Side-chain choices for a minibinder against ribonuclease 4

The binder covers a largely basic surface on ribonuclease 4 from Pongo abelii. Arginines project from a helix on one side, a loop presents tyrosine, histidine, lysine and arginine in the middle, and neighboring strands add a phenylalanine and more charged groups.

Target sequence: QDGMYQRFLRQHVHPEETGGNDRYCNLMMQRRKMTLYHCKRFNTFIHEDIWNIRSICSTTNIQCKNGKTNCHEGVVKVTDCRDTGSSRAPNCRYRAMASTRRVVIACEGNPQVPVHFDG

The starting binder is a helical design of 70 residues: SEEDAREENRKNRRLERYVRRRARRLRRRGATPEERAEQERLEERAIYVDEQLEELLDSLTDAELEEFMR

All the structures and outcomes here are computed rather than measured, so real binding may differ. Each candidate is made from the incumbent, meaning the best design so far, and compared with it. Substitutions are always in the binder.

1. L to H at position 53 has a binding outlook that is likely negative. In the incumbent, this helix 2 leucine rests against the target's H38. The candidate cannot be placed reliably, so its contacts are unknown, but a polar imidazole may cover the target's ring less well than leucine does.

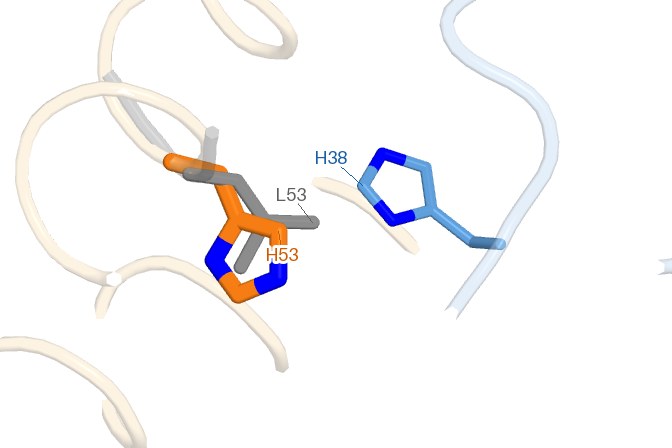
L to H at position 53, with the old side chain in gray, the new one in orange and the target's H38 in blue. The close-ups each come from a single predicted structure, whose polar contacts are dashed; the description keeps to bonds found in a majority of the models.

2. With D to E at position 50, one would expect much weaker binding than the incumbent's. The helix 2 aspartate hydrogen bonds to target H38 and the backbone of target R41, while lying against target K40 and R41. The glutamate version yields no trustworthy arrangement. Since the charge is unchanged, the likely problem is reach: an extra methylene could carry the carboxylate past its partners.

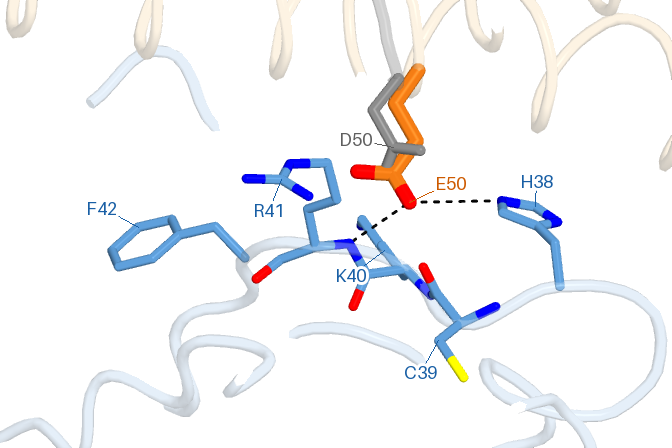
D to E at position 50, with target residues H38 through F42.

3. E to N at position 54 is predicted to favor complex formation. Both side chains lie against target K40 from helix 2. Elsewhere, binder D58 gains a hydrogen bond to target Q11, and binder A46 eases away from target R41. Glutamate beside lysine sounds attractive, but the pair has no modelled salt bridge, and a compact neutral amide may simply fit better. This candidate becomes the incumbent.

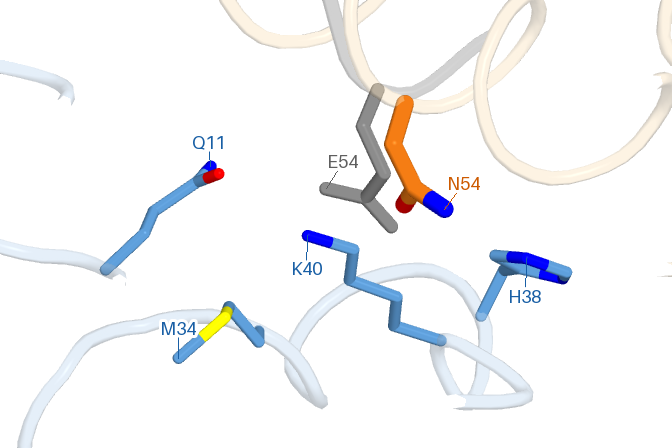
E to N at position 54, with target Q11, M34, H38 and K40.

4. By the model's reckoning, N to R at position 54 makes a weaker binder. Asparagine sits against target K40, whereas the arginine candidate has no dependable placement. A long, positive side chain is plausibly unwelcome beside that lysine, and N54 stays.

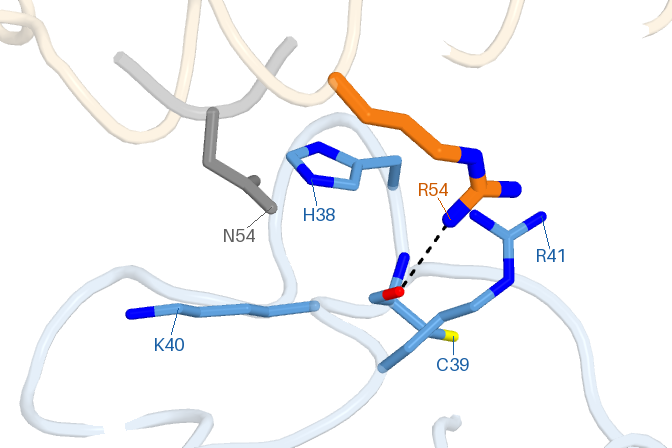
N to R at position 54, with target H38, C39, K40 and R41.

5. For E to I at position 55, the predicted effect on binding is negative. The helix 2 glutamate only grazes target R7 and H116, while isoleucine settles against H116. New contacts appear elsewhere, including a salt bridge from binder E43 to target R41, but binder E16, I47 and L53 lose their packing with target R41, F42 and H38, respectively. The trade appears to cost more than it returns.

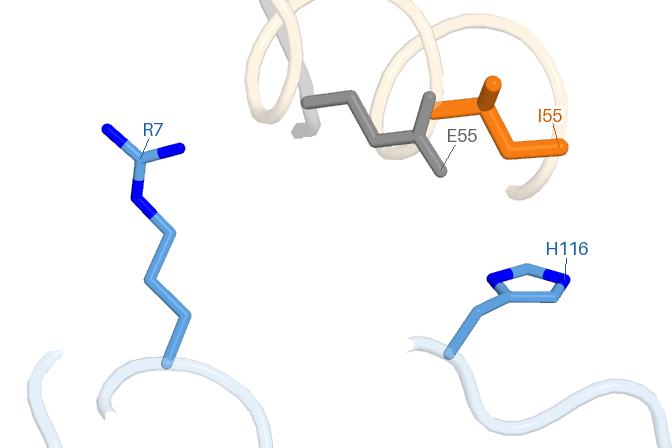
E to I at position 55, with target R7 and H116.

6. A to L at position 46, together with E to D at position 55, would be expected to tighten binding slightly. On helix 2, alanine hardly reaches target R41, but leucine lies against it, presumably using the hydrocarbon part of the arginine. Aspartate keeps a negative charge in marginal contact with target R7. Neither substitution can be credited separately, and both pass into the new incumbent.

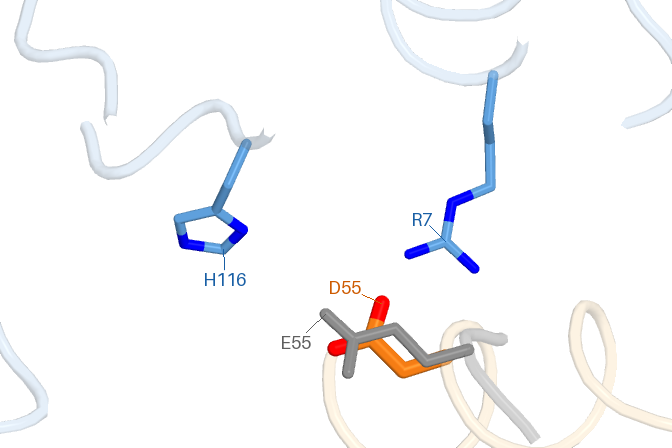
E to D at position 55, with target R7 and H116.

7. R to Y at position 20 seems, in the prediction, to disfavor complex formation. The helix 1 arginine touches target G85 and hydrogen bonds to its backbone, despite sitting near the like charge of target R41. Tyrosine keeps the touch without the bond, and binder D58 loses its hydrogen bond to target Q11. Those polar contacts may matter more than relief from repulsion.

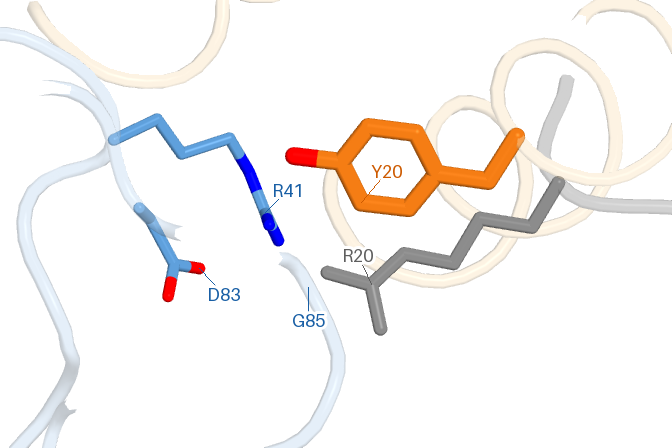
R to Y at position 20, with target R41, D83 and G85.

8. M to G at position 69 gives a stronger binder than the incumbent, as the model sees it. Methionine, near the end of helix 3, leans on target Y37. Glycine nearly gives up that contact, and binder F68 now meets the tyrosine. Removing the side chain may make room for a better pairing of aromatic rings. The substitution is carried forward.

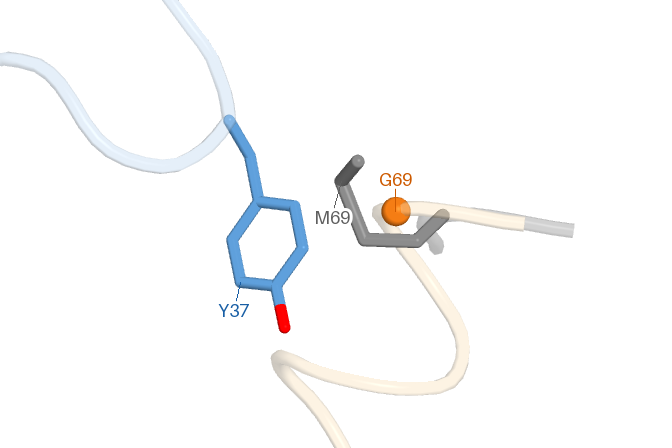
M to G at position 69, with target Y37.

9. E to W at position 16 plus F to W at position 68 has an unfavorable binding forecast. On helix 1, W16 spreads over target R41, D83, T84 and G85, but cannot replace glutamate's salt bridge to R41. Binder W68 keeps the contact with target Y37 and adds a hydrogen bond to its backbone. Binder D50 also loses its bridge to R41, suggesting that extra surface does not repay lost charge pairing, though the two substitutions cannot be separated.

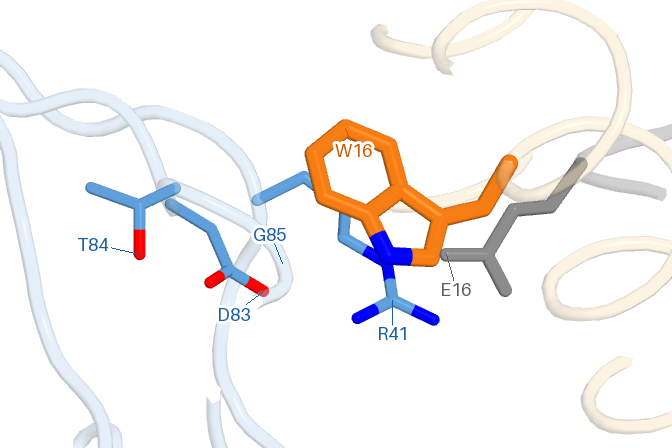
E to W at position 16, with target R41, D83, T84 and G85.

10. With D to E at position 50 and N to E at position 54, one would expect far weaker binding. Binder E50 still reaches the backbone of target R41, but lacks aspartate's salt bridge to that residue and its hydrogen bond to target H38. Binder E54 stays against target K40 and adds a hydrogen bond to target Q11. The result agrees with candidates 2 and 3, where glutamate is the poorer choice at each position.

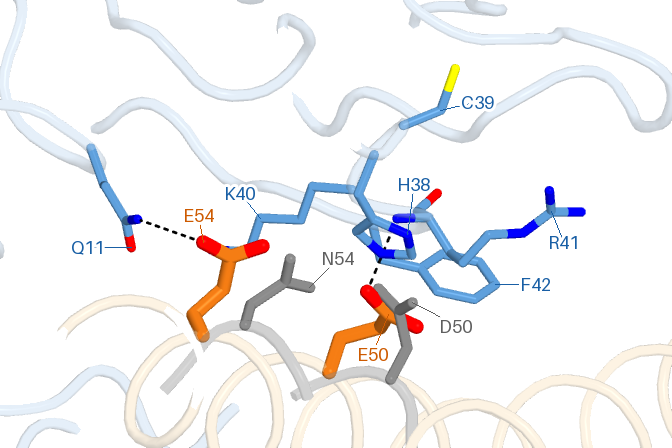
D to E at position 50 and N to E at position 54, with target Q11 and H38 through F42.

11. N to Q at position 12 with D to W at position 55 is predicted to disfavor the complex strongly. The helix 1 asparagine's hydrogen bond to target R41 dwindles to a glancing contact. Tryptophan gives up aspartate's salt bridge to target R7, present in this incumbent, and lies against target N66 and H116. The whole binder shifts, and its I47 leaves target F42. The bulky ring may drive that movement, but either substitution could contribute.

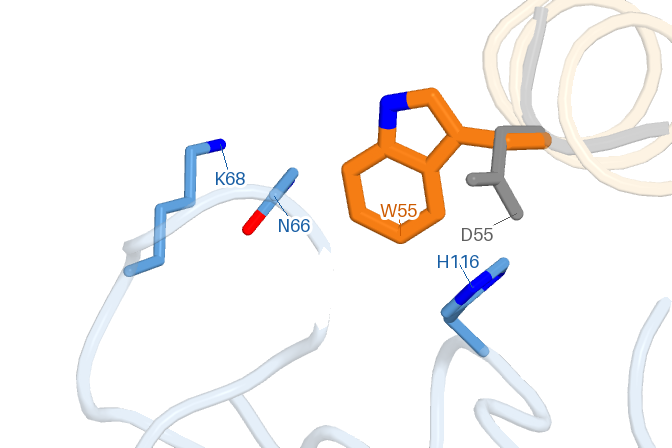
D to W at position 55, with the old binder laid onto the new pose beside target N66, K68 and H116.

12. By the model's reckoning, E to D at position 35 binds about as well as the incumbent. Neither acid at this helix 2 position makes a lasting contact with the target. Some contacts with target R41 drop out and binder R13 gains a hydrogen bond to target H38, but these changes do not readily explain a tie. The incumbent keeps E35.

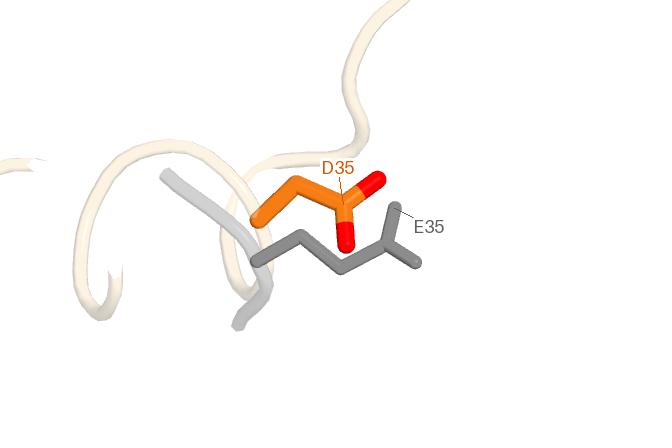
E to D at position 35, with no target residue close enough to draw.

13. For I to A at position 47 with G to E at position 69, the computed binding outlook is strongly negative. The helix 2 isoleucine covers target F42, while alanine makes no stable contact. Glutamate puts a side chain back against target Y37. Binder R20 loses its hold on target G85, and new salt bridges from binder E51 to target R7 and K40 do not rescue the design. Uncovering F42 is a plausible cause, although position 69 may share the blame.

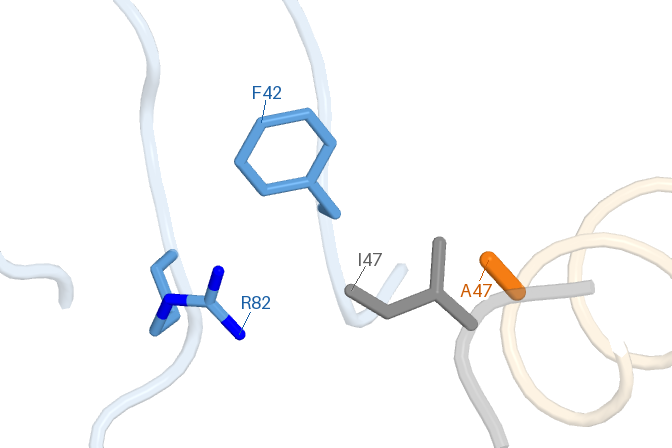
I to A at position 47, with target F42 and R82.

14. D to W at position 50 and D to Y at position 58 would together be expected to weaken binding greatly. Binder D50 ties into target H38 and R41, while D58, further along helix 2, forms salt bridges with target R7 and R10 and a hydrogen bond with target Q11. No reliable complex emerges for the candidate. Large neutral rings probably suit neither basic site.

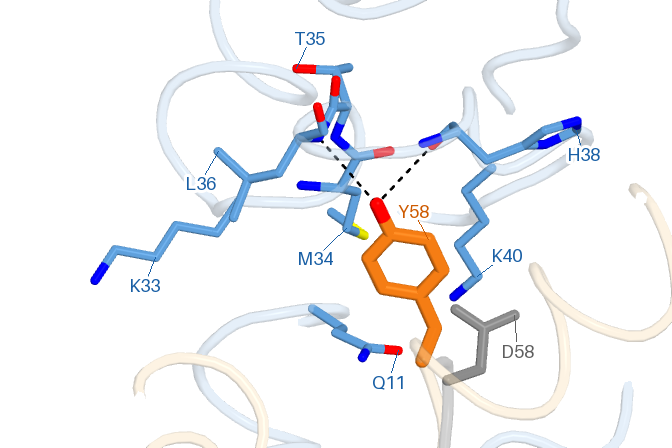
D to Y at position 58, with the old binder laid onto the new pose near target residues including Q11, K33, M34 and K40.

15. I to Q at position 47 appears to disfavor complex formation in the model. Glutamine still lies against target F42, but binder N12 and E16 lose their contacts with target R41 as binder R20 gains a salt bridge to target D83. A polar amide is probably a poorer partner for the phenyl ring than a branched hydrocarbon.

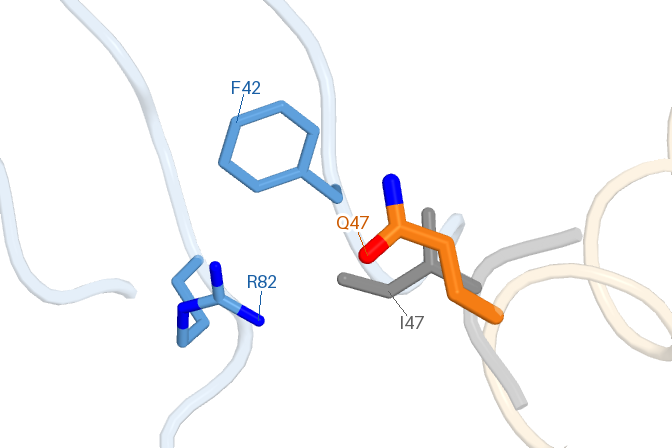
I to Q at position 47, with target F42 and R82.

16. I to Q at position 47 combined with D to Q at position 58 is modelled as a weaker binder. Here Q47 only brushes target F42 and R82. Binder Q58 touches target R7 and Q11 and hydrogen bonds to target R10 and the backbone of K33, but a neutral amide cannot keep aspartate's salt bridges. Since Q47 is already unfavorable alone, the cost of Q58 is uncertain.

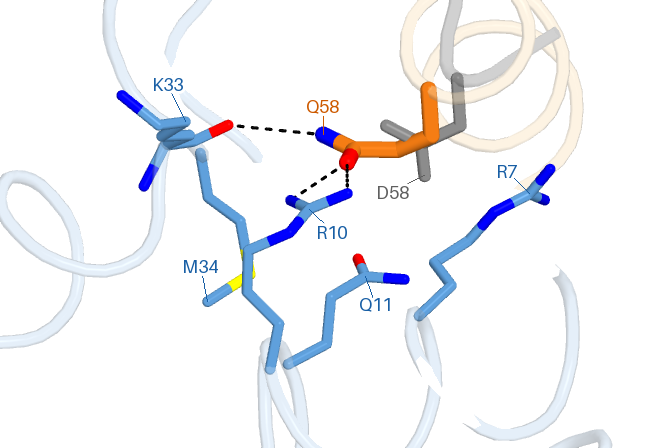
D to Q at position 58, with target R7, R10, Q11, K33 and M34.

17. I to Y at position 47 has a likely negative binding forecast. Tyrosine trades isoleucine's contact with target F42 for one with target R41 and a hydrogen bond to target R82. Binder D55 and D58 also lose their salt bridges to the target's helix. The larger ring may change how helix 2 is seated.

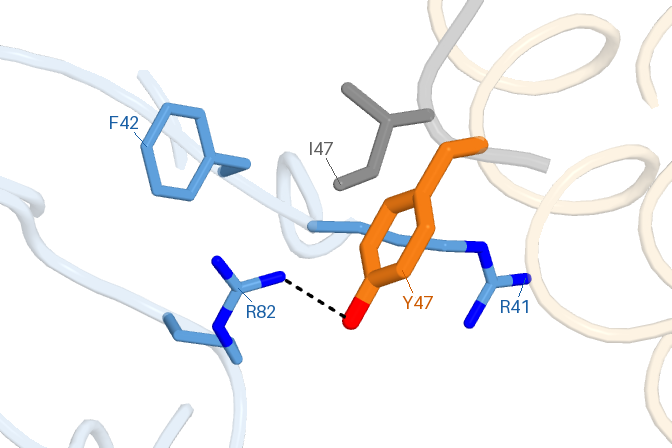
I to Y at position 47, with target R41, F42 and R82.

18. With E to M at position 16 and L to I at position 57, one would expect much looser binding. Methionine scarcely meets target R41, where glutamate forms a salt bridge, and binder N12 and D50 lose a hydrogen bond and a salt bridge, respectively, to the same arginine. On helix 2, isoleucine branches nearer the backbone than leucine and keeps little of its contact with target H38. Either loss could matter.

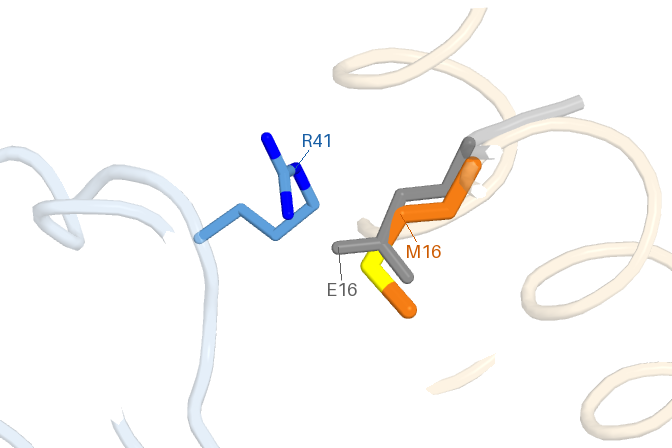
E to M at position 16, with target R41.

The best design overall is candidate 8, which differs from the start by A to L at position 46, E to N at position 54, E to D at position 55 and M to G at position 69. It is predicted to bind far better than the start, with moderate confidence in the modelled interface.

Final sequence: SEEDAREENRKNRRLERYVRRRARRLRRRGATPEERAEQERLEERLIYVDEQLNDLLDSLTDAELEEFGR

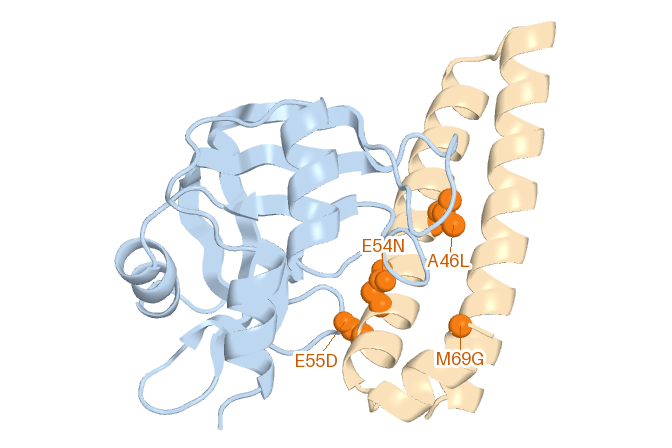
The whole final complex, with the target in pale blue, the binder in pale orange and the side chains that differ from the start as orange spheres.

For this target, the predictions favor well-placed acids facing the arginines. The clearest case is binder D50 at target H38 and R41, where even glutamate fares much worse. Binder E16 pairs with target R41, D55 with target R7, and D58 with target R7 and R10, though much of their support comes from combined substitutions. Binder N12 and R20 add hydrogen bonds to target R41 and G85, and a small neutral amide at position 54 suits target K40 better than either long charged residue tried.

Around these polar contacts, the predictions favor medium-sized hydrophobic side chains: isoleucine at binder position 47 for target F42, and leucines at 46 for target R41 and at 53 and 57 for target H38. Binder L65 and F68 cover target Y37, with glycine preferred at 69. They argue against lengthening D50, swapping interface acids for hydrophobic or aromatic residues, and putting polar side chains at 47 or 53, even when a substitution brings new contacts of its own.